The target is ADP-ribosylation factor-like protein 3.

Target sequence: MGLLALLRKLRASSEQELRILLLGLDNAGKTTLLKHLANEDVTHITPTQGFNIKSVQSSGFKLNVWDIGGQRKIRPYWRNYFENTDVLIYVIDSSDRKRFDETAEELSELLNEEKLDGVPLLVFANKQDLLGAATPSELALGLALQTIKDRGWQIQACCACSGEGVQDGMNWICQTIKKK

Starting minibinder sequence: DPPLRVTRIEAEVLEVDVEDGVLVAAVRLTFDDGGDLNMEWNIFVEVSPGTERRLQRAVRRFRRAAAALKRLLRRTPDAPVLVAEALRLFDRV

The two are predicted to dock like this:
Amino acid sequence: MGLLALLRKLRASSEQELRILLLGLDNAGKTTLLKHLANEDVTHITPTQGFNIKSVQSSGFKLNVWDIGGQRKIRPYWRNYFENTDVLIYVIDSSDRKRFDETAEELSELLNEEKLDGVPLLVFANKQDLLGAATPSELALGLALQTIKDRGWQIQACCACSGEGVQDGMNWICQTIKKK
Amino acid sequence: DPPLRVTRIEAEVLEVDVEDGVLVAAVRLTFDDGGDLNMEWNIFVEVSPGTERRLQRAVRRFRRAAAALKRLLRRTPDAPVLVAEALRLFDRV
């Protein structure tokens, strides 16, 4: 059962559109993850590779993908886009250690956004299949996730290319949304 | 720093797939510093006898939003205004 099927099942018990933000630095694997979630062949890449914002809309949900590392000058103008978000998914390239400080800073800024206050956070520690990838525990410590008290959070190891770990992260989201 | 200015808006319907119930559409805002903002919408509708009609309606909404954004560019090139309006207009497609 794919993510869209799970989200539609949750939609059947709700009158509101489910809004999901999928964020992370460029090259974290957001587009590959999005294609798995949309049940598309991951080998088919659109001509707009390097896309800054990608939205998947279906009856009952909206999944928005934002490449936040490349849009510093326009960040002040995107806050209204965060309104009414139900779940925040943040994707990290676990093997790109040079950018860990950058991604930690970006995530910290996101979590301080008033329009995202209280929104559950799922962190995908992506690219766990690569040599030298940081473990989920190592990333959680570096991101200071253990200090988060104002929202539900989870970190999930995954490989977006193979789909490994993606279902587990989605199960956590479904469980978290049901409790609301 | 002064706000970026938009120099060009490009809008395109990339794919309409009635069999799979998919519309793919994109908008590019080009800024005066040579950078851009690329937005792509992948709209999935439930596959049913009404799928083609729903996709055609989504295409019409996208084209109307793009035209409105291009009309706004003729009145102001300010990136904050145009980005906010683009996000608002296309959130509803």

All structures and binding effects described here are computed predictions, not measurements.

The first trial is P3E/M39F/E40Y. In the starting binder, our baseline, Pro3 grazes target Tyr77 and Met39 rests on target Ile53. Binder Glu40 contacts target Phe51, forms a salt bridge with Lys54, and pairs its backbone with Ile53 and Ser55. The combination is predicted to be damaging. No reliable binding pose emerges; losing the salt bridge or crowding the paired strands could be responsible.

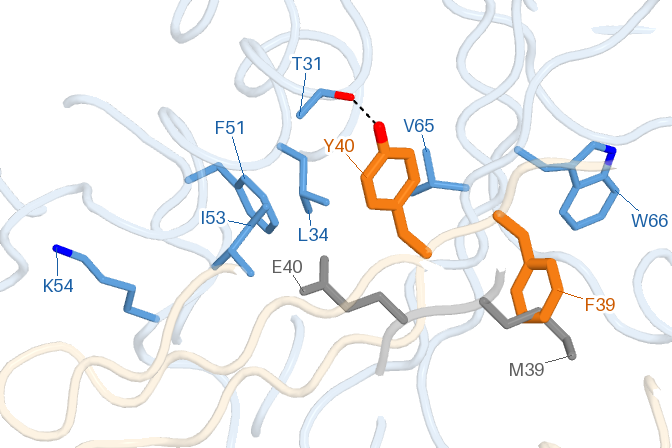
E40Y and M39F near target Phe51, Ile53 and Lys54, with old side chains gray, new ones orange and target residues blue. Throughout, dashed lines are the polar contacts of just the one model drawn; only those that persist from model to model count as bonds in the text.

Next comes L14R/D36A/M39L. Binder Leu14 has no stable target contact, Asp36 brushes target Asn52 and Gln71, and Met39 touches target Ile53. These mutations are predicted to be tolerated, with no real gain, so the baseline stays. The new residues behave much like the old, while binder Glu40 gains a hydrogen bond to target Thr46 and binder Trp41 leaves target Ser55.

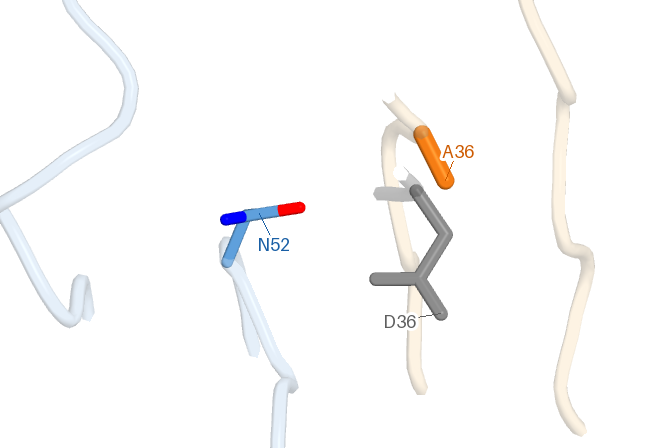
D36A beside target Asn52.

In L4Y/L14Y/E40Y, binder Leu4 starts against target Lys73, Leu14 is free of the target, and Glu40 holds its salt bridge to target Lys54. The prediction is a damaging effect, with no dependable pose. E40Y is shared with the first trial, which suggests that the acid matters, though neither trial isolates it.

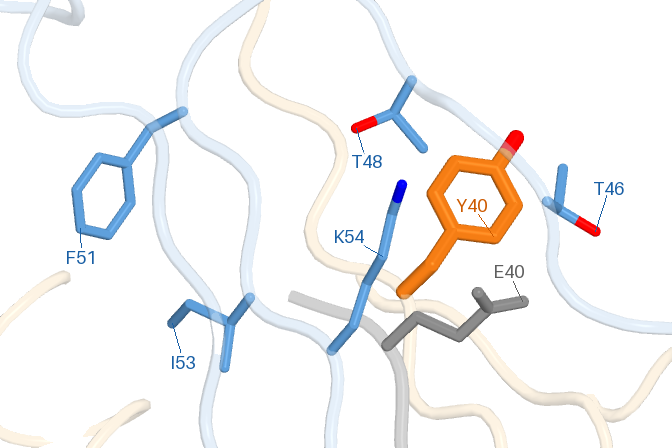
E40Y among target Phe51, Ile53 and Lys54.

D20R/N42I/F44Y changes a loop and the pairing strand. Binder Asp20 makes no lasting contact. Binder Asn42 pairs with the backbone of target Ser55 and Gln57 and touches Val56, while binder Phe44 pairs with target Gln57 and lies against Ala38, Val56 and Ser58. The set is predicted to be advantageous and becomes the baseline.

Binder Arg20 now forms a salt bridge with target Asp41 and a hydrogen bond with Thr43. Binder Ile42 nestles among target His44, Ile45, Lys54 and Val56, and binder Tyr44 adds a hydrogen bond to the target's Asp41 backbone. Strand pairing survives. Complementary charge, added nonpolar surface and a new hydroxyl may each help, but their shares cannot be separated.

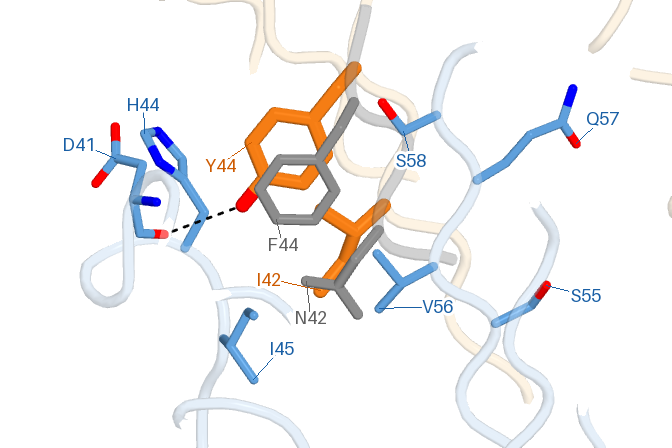
F44Y and N42I near target Asp41, His44, Ile45 and Val56.

V24A shortens a binder side chain that only skims target His44. It is predicted to be tolerated, leaving the baseline unchanged. Alanine makes no stable contact, so that light touch probably contributes little in this pose.

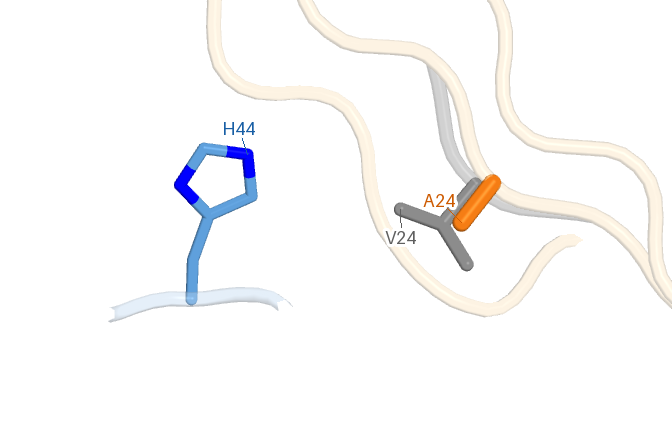
V24A beside target His44.

E15V replaces a binder glutamate that hydrogen-bonds to target His44. Here the predicted effect is severely damaging, and the binder has no convincing placement. Valine's side chain cannot hydrogen-bond, so this lone mutation may remove a polar anchor.

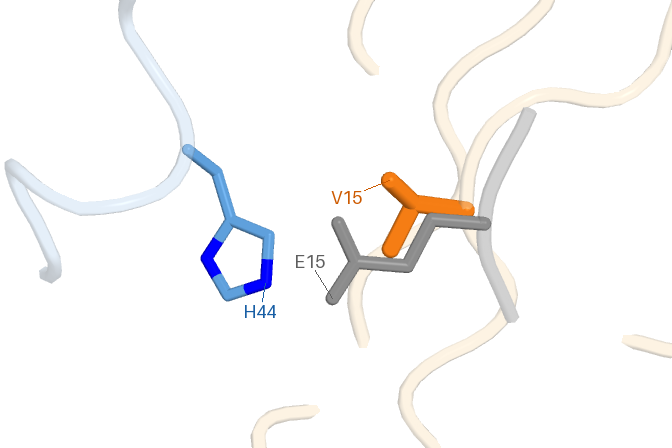
E15V near target His44, with the variant laid onto the earlier pose.

V22K alters another binder residue lying against target His44. The mutation is predicted to be strongly advantageous and joins the baseline. Binder Lys22 only lightly touches target Glu40, Asp41 and His44, but the pose shifts. Binder Val24 now meets target His44, and binder Asp36 hydrogen-bonds to the backbones of target Gly50 and Phe51. Binder Ala26 and Asn38 lose packing with target Phe51, as does binder Leu37 with target Asn52. A positive charge may suit the acidic target loop, though without a stable salt bridge from the lysine, the gain may owe more to the extended strand pairing.

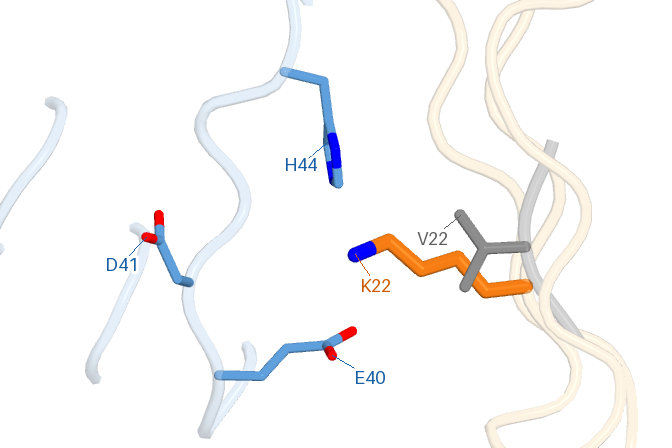
V22K near target Glu40, Asp41 and His44.

Now consider L37M/N38F/A79M. Binder Leu37 sits against target Phe51 and Ile53, and Ala79 against target Tyr77. Binder Asn38 pairs with the target strand and also hydrogen-bonds to target Thr48, Asn52 and the Phe51 backbone. Together the mutations are predicted to be very damaging. Binder Phe38 keeps the pairing but loses the other hydrogen bonds, Met37 loses target Ile53, and Met79 trades target Tyr77 for Ile74. Removing the asparagine's polar network is one plausible cause.

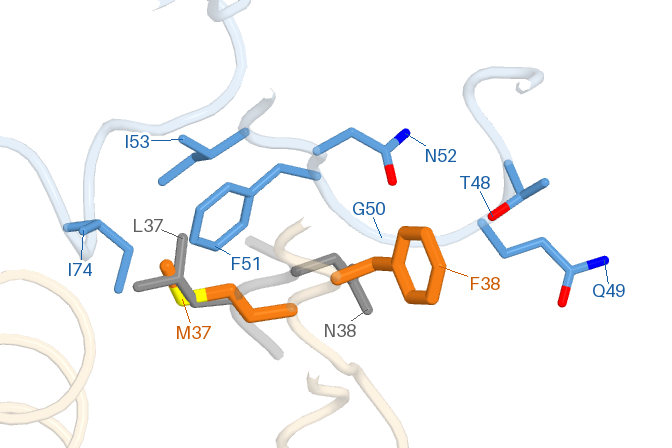
N38F and L37M near target Thr48, Phe51, Asn52 and Ile53.

With L14F/D36T/W41N, the binder residues replaced are the noncontacting Leu14, Asp36 bonded to target Gly50 and Phe51, and Trp41 against target Ser55. The trial is predicted to be tolerated, and the baseline stands. Binder Phe14 reaches target Ile45, Thr36 keeps its pairing and bonds to the target's Gln49 backbone instead of Gly50, and Asn41 scarcely meets target Ser55. Gains and losses may cancel.

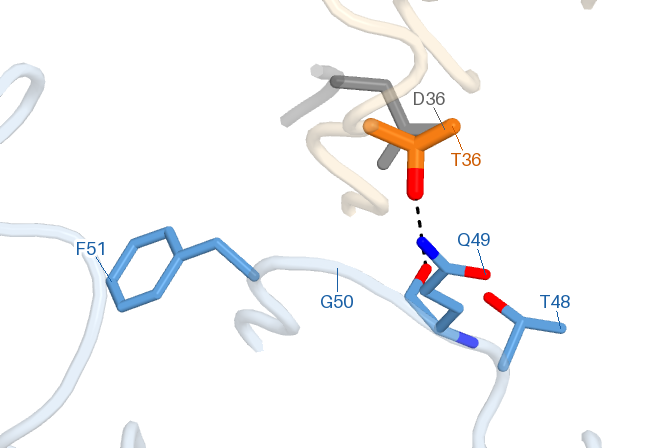
D36T near target Gln49, Gly50 and Phe51.

L37G/N38G/I42V trims the binder's pairing strand, where Leu37 contacts target Phe51 and Ile53, Asn38 bonds to target Thr48 and Asn52, and Ile42 touches target Val42 and Val56. A heavily damaging effect is predicted, and no credible complex forms. Adjacent glycines remove side-chain contacts and probably make the strand too flexible to pair well.

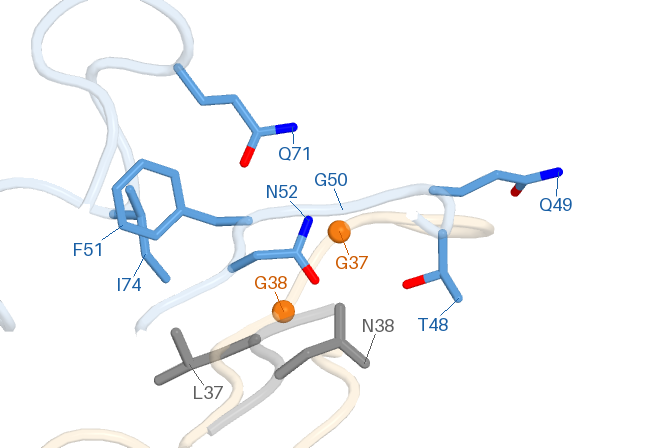
N38G and L37G near target Thr48, Phe51 and Asn52, with the variant laid onto the earlier pose.

M39L is next tried alone, at a point where binder Met39 just grazes target Ile53 and Tyr81. It is predicted to be highly damaging. Leucine sits more firmly on target Ile53, and binder Asp91 gains a salt bridge with target Arg19. However, binder Phe31 leaves target Ile74, binder Asp33 loses its salt bridge to target Lys73, and binder Asn38 loses a hydrogen bond to target Phe51. In this background, the closer local fit may come at the expense of neighboring contacts.

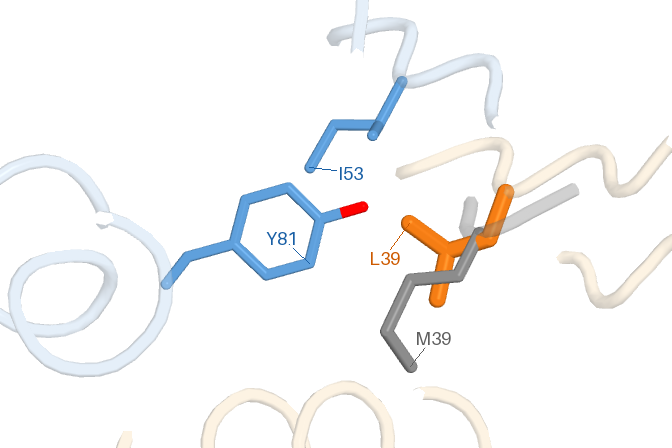
M39L beside target Ile53 and Tyr81.

D36A/M39L/A58H combines that mutation with changes to binder Asp36, bonded to target Gly50 and Phe51, and binder Ala58, which has no regular target contact. This set is predicted to be advantageous and is carried forward as the baseline. Binder Ala36 keeps only the pairing with target Phe51, Leu39 rests on target Ile53, and His58 makes no stable contact. The Arg19 bridge appears again and the Asn38 bond is again lost, but the contacts with target Lys73 and Ile74 survive. The contacts do not show how the companion mutations allow this; the effect of Leu39 appears to depend on its context.

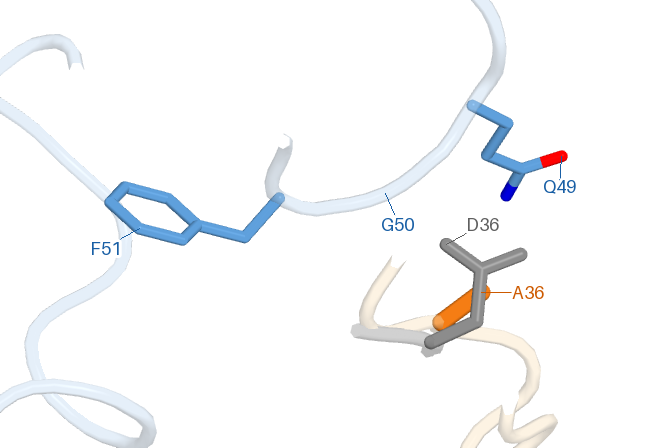
D36A near target Gln49, Gly50 and Phe51.

The next trial, N38E/I42T/Y44W, again concerns the binder's pairing strand. Asn38 hydrogen-bonds to target Gln49 and Asn52, Ile42 contacts target Lys54 and Val56, and Tyr44 lies against target Glu40, Val56 and Ser58. The changes are predicted to be markedly damaging. Backbone pairing persists, yet of those side-chain contacts only the one between binder Trp44 and target Glu40 remains. Pairing alone therefore seems insufficient.

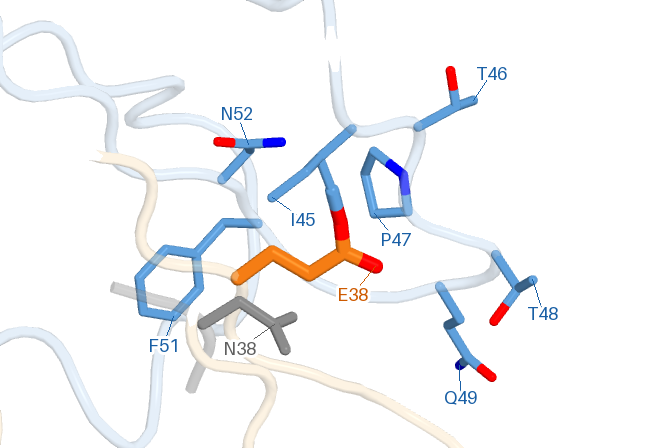
N38E near target Gln49, Phe51 and Asn52.

In G34Y/A36H/V83T, binder Gly34 bonds through its backbone to target Gln49, Ala36 pairs with target Phe51, and Val83 touches target Tyr77. The predicted result is severely damaging, without a trustworthy pose. Bulky rings may crowd the target's loop, and threonine may suit Tyr77 less well than valine.

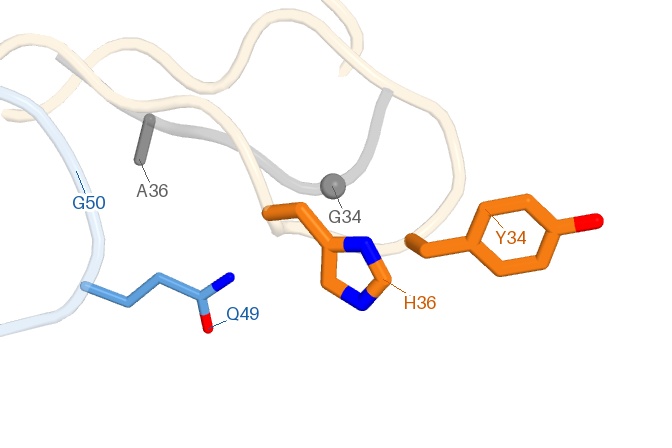
A36H and G34Y near target Gln49 and Gly50, with the variant laid onto the earlier pose.

A79T changes a binder helix residue resting on target Tyr77. It is predicted to be damaging. Threonine keeps the contact, so the contacts offer no explanation; its hydroxyl or its weaker preference for helices may be the cost.

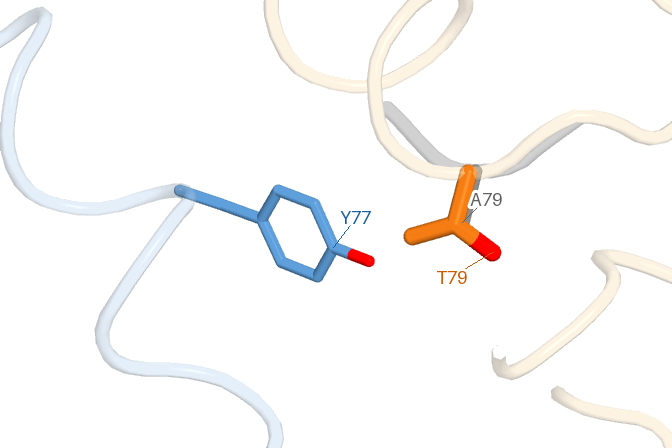
A79T beside target Tyr77.

L37W enlarges the binder side chain lying on target Phe51 and Ile53. The prediction is that this is damaging. Tryptophan touches the same residues, suggesting that its bulk finds no new partner and may fit less comfortably.

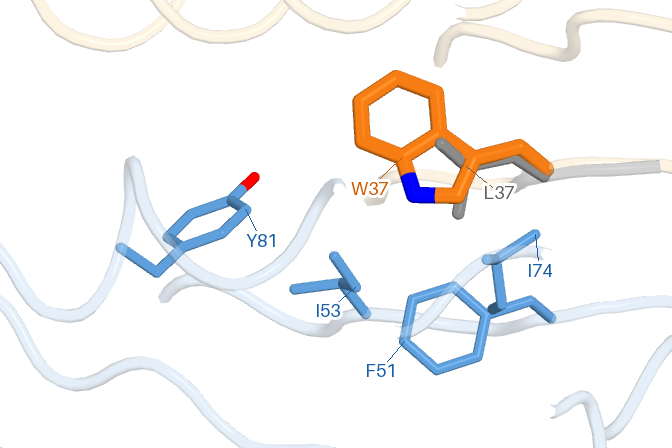
L37W among target Phe51, Ile53, Ile74 and Tyr81.

G34A/I42L/Y44G alters binder Gly34, bonded to target Gln49, along with Ile42 and Tyr44, which both contact target Val56. The combination is predicted to be very damaging and yields no reliable pose. Losing the aromatic ring and loosening the strand with glycine is a likely cause, though the other mutations may contribute.

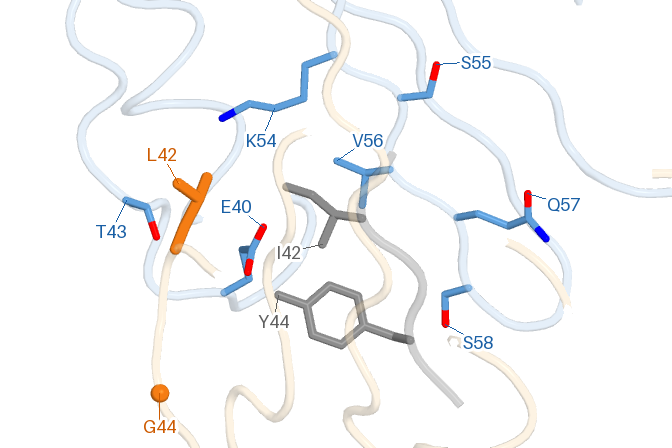
I42L and Y44G near target Lys54, Val56 and Ser58, with the variant laid onto the earlier pose.

The best design overall carries D20R/V22K/D36A/M39L/N42I/F44Y/A58H. Its interface is modelled with confidence, and it is predicted to bind far better than the starting design.

Final sequence: DPPLRVTRIEAEVLEVDVERGKLVAAVRLTFDDGGALNLEWIIYVEVSPGTERRLQRHVRRFRRAAAALKRLLRRTPDAPVLVAEALRLFDRV

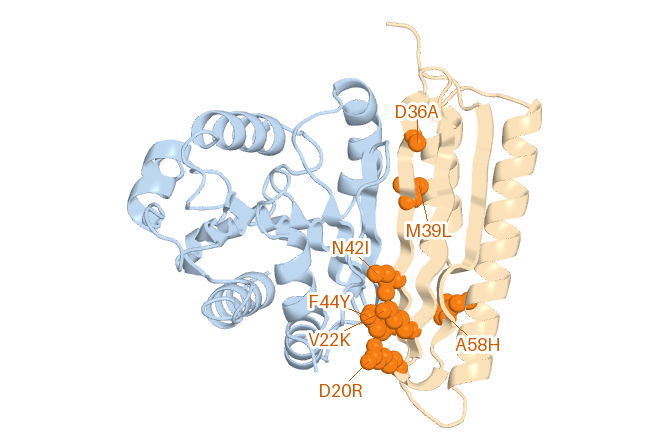
The final complex, with the target pale blue, the binder pale orange and side chains that differ from the start as orange spheres.

For this target, the predictions favor a binder strand, residues 36 to 44, paired with the backbone of target Phe51, Ile53, Ser55 and Gln57. Along the binder, they favor small residues at 34 and 36, leucine at 37 against target Phe51 and Ile53, and asparagine at 38 for target Gln49 and Asn52. Leu39 suits target Ile53 in the company of Ala36 and His58, while Ile42 and Tyr44 cover target Val56.

Around this strand, the modelled interface uses nonpolar binder residues at 31 for target Ile74, at 79, 80 and 83 for Tyr77, and at 87 for Tyr81. Binder Asp33 meets target Lys73, and binder Asp91 meets target Arg19 and Lys62. The predictions also favor keeping binder Glu15 and Lys22, and possibly Arg20 and Glu40, although their side chains have no stable target contacts in the final model. They weigh against binder Val15, Trp37 and Thr79 and, less certainly, against Tyr40, bulky rings at 34 and 36, replacing Asn38, and new glycines in the pairing strand.